# Side-chain substitutions in a minibinder against an Oceanisphaera DUF1904 protein

The site on this Oceanisphaera DUF1904 domain-containing protein posed a problem of mixed chemistry. Small hydrophobic patches lay among acidic and basic side chains, so a binder had to cover nonpolar surface while accommodating both kinds of charge.

Target sequence: MPHLRFRGLSRVIVKEISKTLVTTLAPVVDSPENHFVLEFIPAEFVYDGLNVAGQPLVEVLWFSRPQALQDQVAELITQALRAHLEPEQNICVIFTPLTGQQYYENGQHYG

Starting binder sequence: SQELADAYALELLRIFRRVKGADPEEQARLLERALDVYEEASRRVPDPDFLQEAEEDVARILRYLGKNGFDPGILARARERYRRVKEEAERR

A model of the two together, with the target as the first chain:
């Protein structure tokens, strides 16, 4: 059940990529489209006491997959975002693996 | 409203995407359109967070064109218009 959190991106970019990203990822991850959760998170970036330009950052919380599939997912997310960003912007994708025991829905875990 | 702000932001995003694939004549038209959208949006959507987003969206178009050999005279005039719209919005 992939949960994607988007920071350092405009709301409109996240909404635009949401139209196709799940359709692209679902067959690769082998997960139904309705299991994906996409979340826009407004974020301020700071350095040395100052606000700085935001860095595009996508956090993927999921029940982990082999490295090769993870690499493929990271590339697909990066490609989806690149069209909406300047060519030199760094795009970061971080994976946070969960076990079924760590994920609760309505008070019950999936472990 | 958030729907109005989103519509303006979406238009600016679409312009940026098209600018990256357009020839110089079309880039000039798209830049003019971006400035028109920014000016209209700045008057109609008072939300400071949206205004900052729109400001950055236009700046991104200007940076891309400047880095990719676009006509410096047109750019100079566009940057002046951008500055005027930004200053007017900030005075509100």
């Amino acid at each position: 059940m992939p949960h994607l959190r988007f920071r350092g991106l405009s709301r409109v970019i996240v909404k635009e990529i949401s139209k196709t990203l799940v359709t692209t990822l679902a067959p690769v991850v082998d997960s139904p489209e309705n299991h994906f959760v996409l979340e826009f998170i407004p974020a301020e970036f700071v350095y040395d006491g100052l606000n700085v330009a935001g860095q595009p950052l996508v956090e993927v919380l999921w029940f982990s997959r082999p490295q090769a599939l993870q690499d493929q997912v990271a590339e697909l997310i990066t490609q989806a975002l690149r069209a909406h960003l300047e060519p030199e912007q760094n795009i970061c994708v971080i994976f946070t693996p969960l076990t079924g025991q760590q994920y609760y829905e309505n008070g019950q875990h999936y472990g | 409203s958030q729907e109005l702000a989103d519509a303006y932001a979406l238009e600016l995003l679409r312009i940026f995407r098209r600018v990256k694939g357009a020839d110089p004549e079309e880039q000039a038209r798209l830049l003019e359109r971006a400035l028109d959208v920014y000016e209209e949006a700045s008057r109609r959507v008072p939300d400071p967070d949206f205004l900052q987003e729109a400001e950055e969206d236009v700046a991104r178009i200007l940076r891309y064109l400047g880095k990719n050999g676009f006509d410096p005279g047109i750019l100079a005039r566009a940057r002046e218009r951008y500055r005027r719209v930004k200053e007017e919005a900030e005075r509100r």

All structures and outcomes described here came from computation, and no affinity was measured.

Helix 1 of the 92-residue binder lay across target Val12, Ile13 and His84, while helix 3 faced target Ser10 and the acidic loop bearing Glu86 and Glu88. Each mutant was made from, and compared with, the working design, meaning the best binder up to that point.

## Asp6Glu and Arg60Asn

Predicted affinity was lower with Asp6Glu and Arg60Asn, and the mutant could not be docked reliably. Binder Asp6 had formed a salt bridge with target Lys15, and Arg60 had rested against target Glu86. Lengthening the acid or removing the positive charge could each have been responsible.

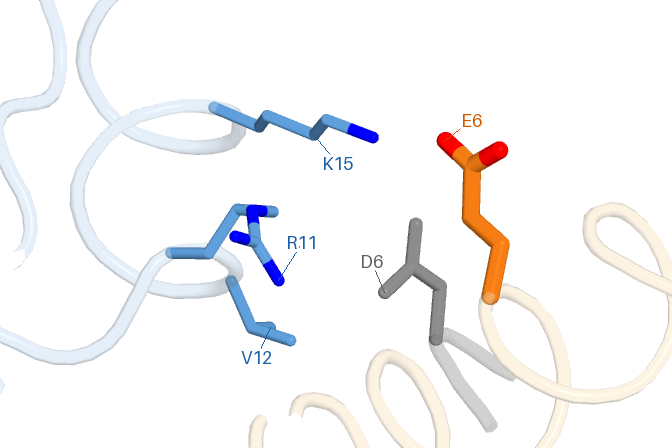
Asp6Glu near target Arg11, Val12 and Lys15, with the old side chain gray, the new one orange and target residues blue. Only one of the repeated predictions is pictured each time, with dashes for its possible hydrogen bonds; the text goes by what most predictions agree on, which may be fewer bonds.

## Lys67Leu

Lys67Leu was predicted to be deleterious. The helix 3 lysine had paired with target Glu88, a salt bridge that leucine cannot make. No dependable binding mode emerged, suggesting that the acidic loop needed a charged partner.

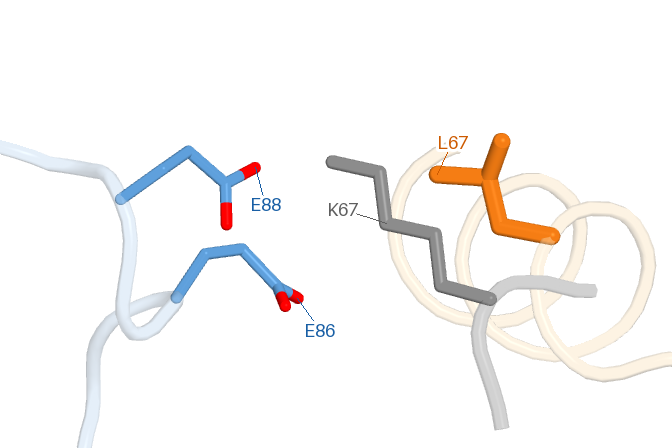
Lys67Leu near target Glu86 and Glu88.

## Glu53Asp

Shortening a helix 3 acid through Glu53Asp lowered predicted affinity. Binder Glu53 had lain against target Ser10, whereas the mutant's placement was uncertain. Aspartate has less reach and favors helices less, either of which may have mattered in this background.

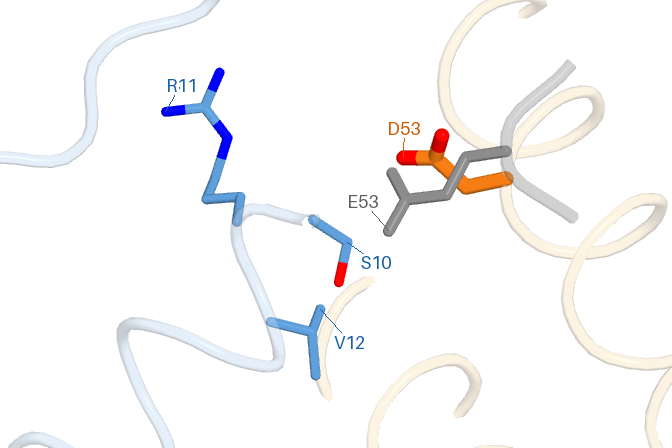
Glu53Asp near target Ser10, Arg11 and Val12.

## Ala9Val, Leu10Trp and Glu53Asn

Together, Ala9Val, Leu10Trp and Glu53Asn were predicted to be harmful, and gave no trustworthy complex. Binder Ala9 and Leu10 had both touched target Val12, so larger residues may have crowded it. The side chain beside target Ser10 also lost its charge, leaving the cause unresolved.

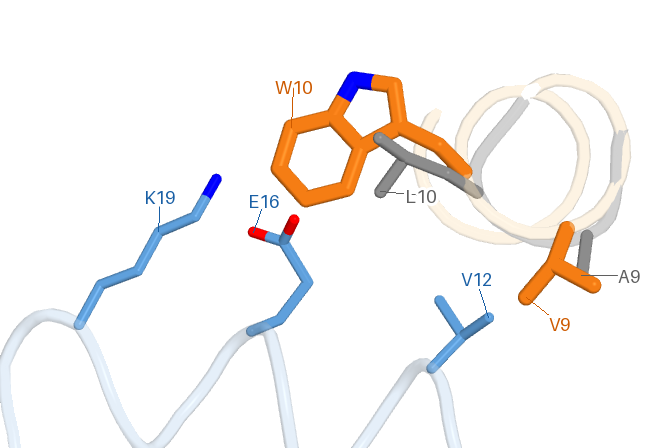
Leu10Trp and Ala9Val near target Val12, Glu16 and Lys19, with the mutant overlaid on the earlier design's pose.

## Phe16Thr

With Phe16Thr, predicted affinity fell. The helix 1 ring had covered target His84, Leu85 and Glu86, while the mutant had no well-defined position on the target. Small, polar threonine probably could not replace that broad contact.

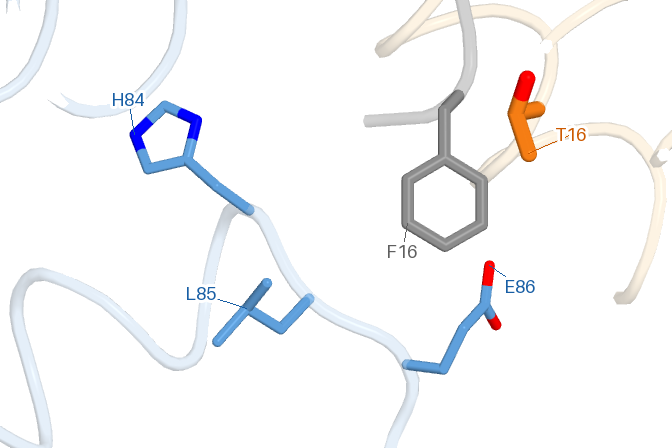
Phe16Thr near target His84, Leu85 and Glu86.

## Phe16Trp, Glu53Gly and Arg60Ile

Combining Phe16Trp, Glu53Gly and Arg60Ile was predicted to be deleterious, with the binding mode left uncertain. The mutant enlarged the ring that had faced target His84, deleted the side chain beside target Ser10 and removed a positive charge near target Glu86. These effects could not be separated.

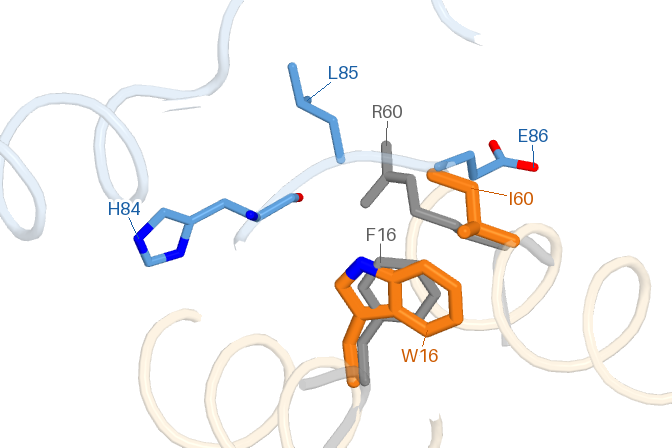
Phe16Trp and Arg60Ile near target His84, Leu85 and Glu86, superposed on the earlier design's pose.

## Gln2Arg and Asp57Glu

Predicted affinity was higher with Gln2Arg and Asp57Glu, and this mutant became the working design. Binder Gln2 had only grazed target Arg11, whereas Arg2 lay against it despite their like charges. In helix 3, Asp57 had made no persistent contact, but the longer Glu57 just reached target Ser10 and Ile13.

Elsewhere, binder Asp6 gained contact with target Val12, Glu53 with target Arg11, and Arg60 hydrogen-bonded to target Gln89. The binder may have seated more closely, although neither substitution could be credited alone.

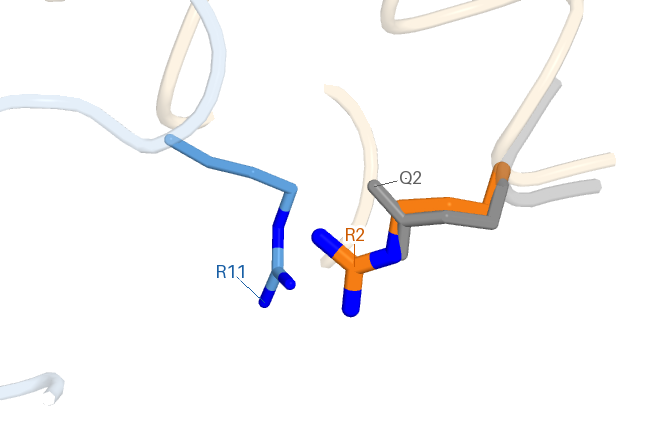
Gln2Arg beside target Arg11.

## Ala78Gly

Ala78Gly was predicted to be harmful. Neither residue at this helix 4 position made steady contact with the target, yet the binder lost its Asp6 contact with target Val12, its Glu53 salt bridge to target Arg11 and its Arg60 hydrogen bond to target Gln89. Glycine may have acted indirectly by loosening the helix.

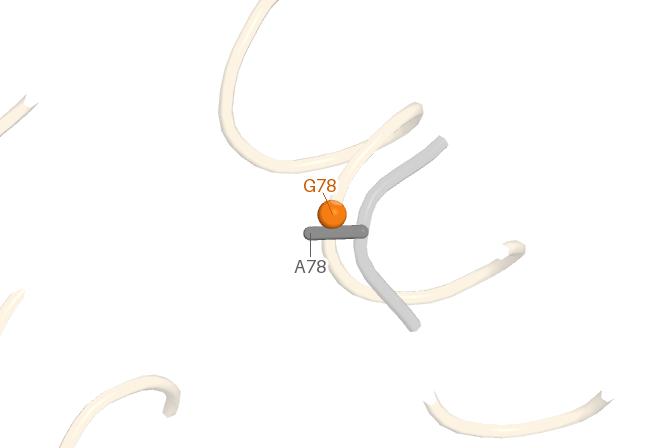
Ala78Gly, with no target residue close enough to be drawn.

## Asp6Val, Ala9Ile and Arg60Val

Predicted affinity was much lower for Asp6Val, Ala9Ile and Arg60Val, and no reliable complex was obtained. Valines could not sustain the salt bridges from binder Asp6 to target Lys15 or from Arg60 to target Glu86, nor the hydrogen bond to target Gln89. Isoleucine may also have crowded target Val12.

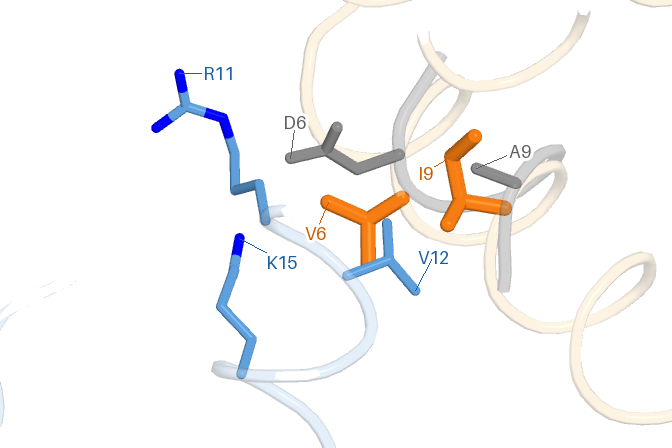
Asp6Val and Ala9Ile near target Arg11, Val12 and Lys15, overlaid on the earlier design's pose.

## Asp6Glu and Glu57Tyr

The pair Asp6Glu and Glu57Tyr was predicted to be strongly deleterious, leaving the binder without a clear placement. Binder Asp6 had fitted against target Val12 and Lys15, and Glu57 had brushed target Ser10 and Ile13. Either the longer acid or the bulky ring may have disturbed that fit.

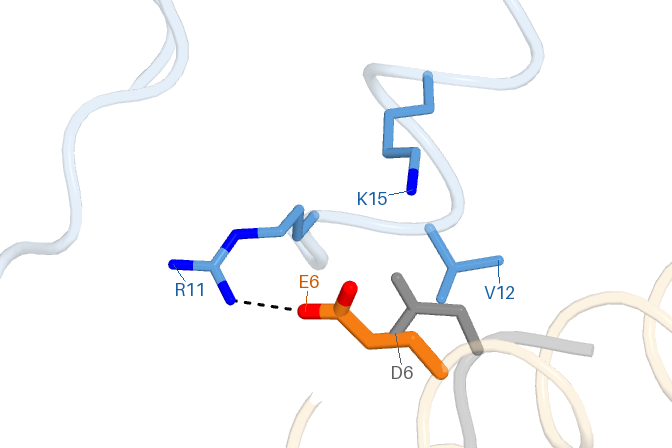
Asp6Glu near target Arg11, Val12 and Lys15.

## Phe16Leu and Glu57Asp

Phe16Leu with Glu57Asp sharply lowered predicted affinity, and docking was inconclusive. Leucine offered target His84, Leu85 and Glu86 no flat aromatic face, while aspartate restored the shorter side chain that had earlier fallen short of target Ser10 and Ile13. Both could have contributed.

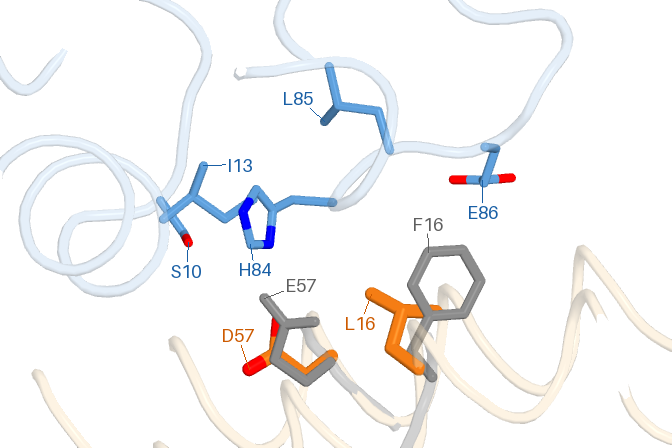
Phe16Leu and Glu57Asp near target Ser10, Ile13, His84, Leu85 and Glu86, superposed on the earlier design's pose.

## Arg2Glu, Glu53Met and Arg60Tyr

The combination of Arg2Glu, Glu53Met and Arg60Tyr was predicted to be very harmful and yielded no credible binding mode. An acid at binder position 2 might have complemented target Arg11. However, methionine removed the existing salt bridge to that residue, and tyrosine removed the one to target Glu86, possibly masking any benefit.

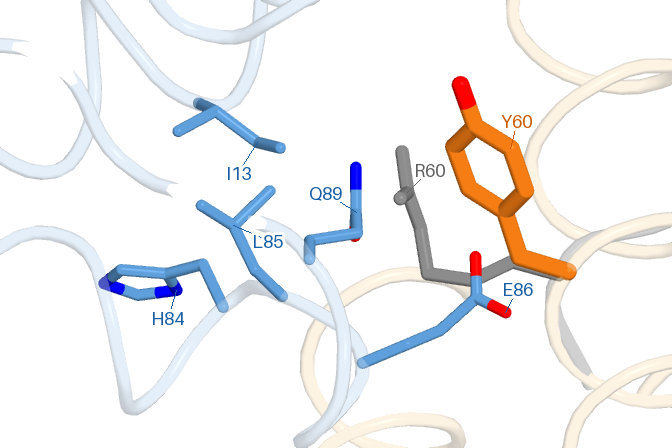
Arg60Tyr near target Ile13, His84, Leu85, Glu86 and Gln89, overlaid on the earlier design's pose.

## Leu13Arg and Arg63Lys

With Leu13Arg and Arg63Lys, predicted affinity dropped steeply and the complex was poorly defined. Binder Leu13 had nestled among target Val12, Ile13, Glu16 and His84, where burying a charge would probably be costly. Lysine kept the charge of Arg63 but may have altered its salt bridge to target Glu86.

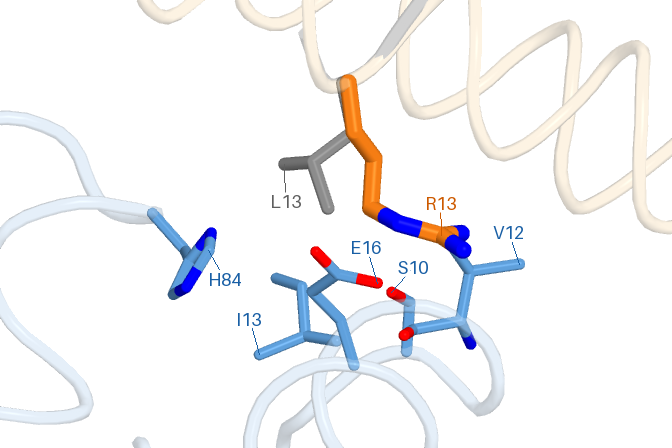
Leu13Arg near target Ser10, Val12, Ile13, Glu16 and His84, superposed on the earlier design's pose.

## Asn68Arg

Asn68Arg was predicted to be beneficial and was carried forward. The helix 3 asparagine had made no lasting target contact, whereas arginine lay along target Pro87 and formed a salt bridge with target Glu88. Binder Lys67 gave up its own bridge to that glutamate, so the gain may have come from better pairing geometry and the added proline contact.

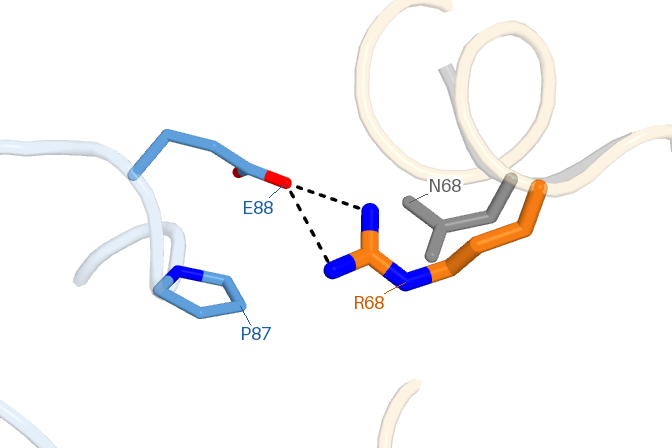
Asn68Arg near target Pro87 and Glu88.

## Glu11Ala, Arg14Lys and Arg18Ala

Glu11Ala, Arg14Lys and Arg18Ala, all in helix 1, were jointly predicted to be helpful and entered the working design. Binder Arg14 had paired with target Glu16 but also approached the like-charged target Lys19. Lys14 engaged neither, and positions 11 and 18 made no steady contact before or after.

Binder Glu57 now hydrogen-bonded to target Ser10 and touched target Val12. In exchange, Asp6 lost contact with that valine, and Arg60 lost its polar bonds to target Glu86 and Gln89. Reduced repulsion or helix stabilization by alanine may have helped, but the contacts did not settle this.

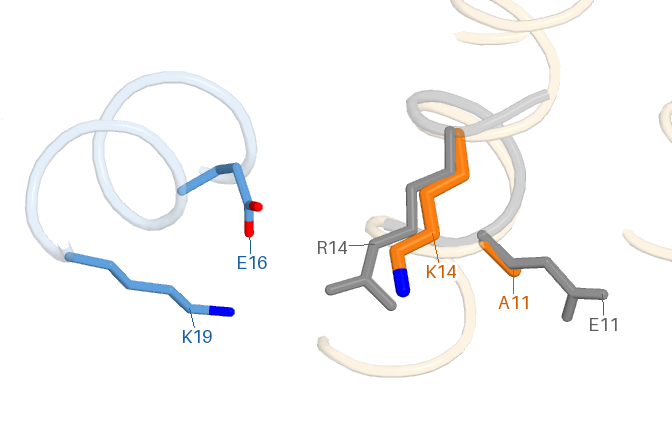
Arg14Lys and Glu11Ala, shown with target Glu16 and Lys19.

## Glu53Asp and Ala78Gly

Predicted affinity was lower with Glu53Asp and Ala78Gly. Binder Asp53 still touched target Arg11 but lacked the salt bridge that glutamate had made, and position 78 remained off the interface. Each substitution had been unfavorable alone in an earlier background, so either could have contributed.

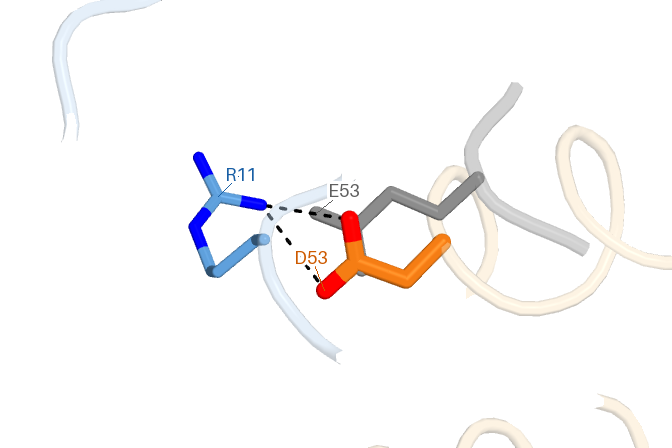
Glu53Asp beside target Arg11.

## Leu12Val, Glu53Asp and Ile74Arg

Leu12Val, Glu53Asp and Ile74Arg were together predicted to be neutral, and the working design was kept. Binder positions 12 and 74 stayed off the interface. Asp53 lost glutamate's close packing with target Arg11 but retained the salt bridge, and binder Arg60 regained its bonds to target Glu86 and Gln89. Losses and gains may have balanced, making the cost of aspartate dependent on context.

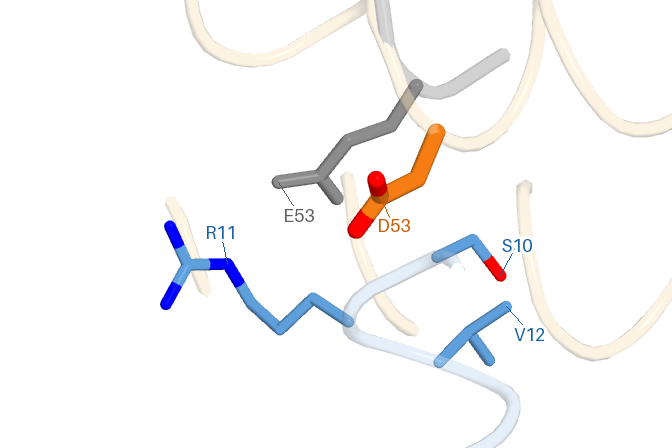
Glu53Asp near target Ser10, Arg11 and Val12.

## The resulting design

The best design overall carried Gln2Arg, Glu11Ala, Arg14Lys, Arg18Ala, Asp57Glu and Asn68Arg. Its predicted affinity was much higher than that of the starting binder, and its interface was modelled with confidence.

Final binder sequence: SRELADAYALALLKIFRAVKGADPEEQARLLERALDVYEEASRRVPDPDFLQEAEEEVARILRYLGKRGFDPGILARARERYRRVKEEAERR

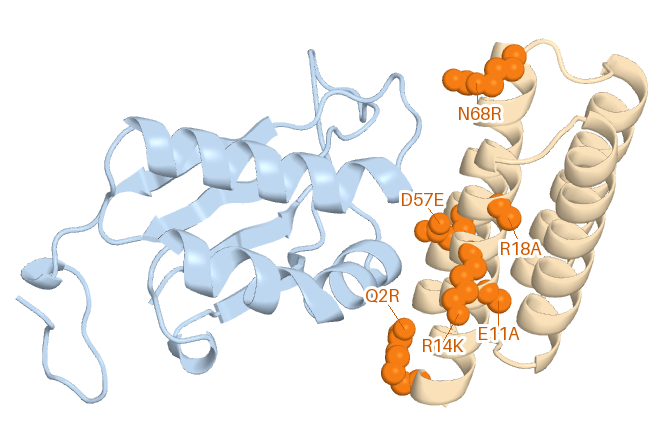
The whole final complex, with the target pale blue, the binder pale orange and side chains that differ from the start as orange spheres.

## What the predictions favored

On binder helix 1, the predictions favored a nonpolar center: small Ala9 and Leu10 against target Val12, Leu13 between target Val12, Ile13 and His84, and aromatic Phe16 over target residues 84 to 86. Around it, binder Asp6 paired with target Lys15, Arg17 lay against target His84, and Lys20 hydrogen-bonded to the backbone of target Arg82, Ala83 and Leu85. Binder Arg2 was accommodated beside target Arg11 despite its charge.

On helix 3, they favored long side chains matched to the local chemistry. Glutamates at binder positions 53 and 57 reached target Arg11 and Ser10, respectively. Basic residues at 60, 63, 67 and 68 faced target Glu86 and Glu88, with Tyr64 and Arg68 covering target Pro87.

The single substitutions argued against threonine at binder position 16, leucine at 67, glycine at 78 and, depending on context, aspartate at 53. Less directly, the combined mutants argued against extra bulk beside target Val12, a charge at binder position 13, and replacing binder Asp6 or Arg60.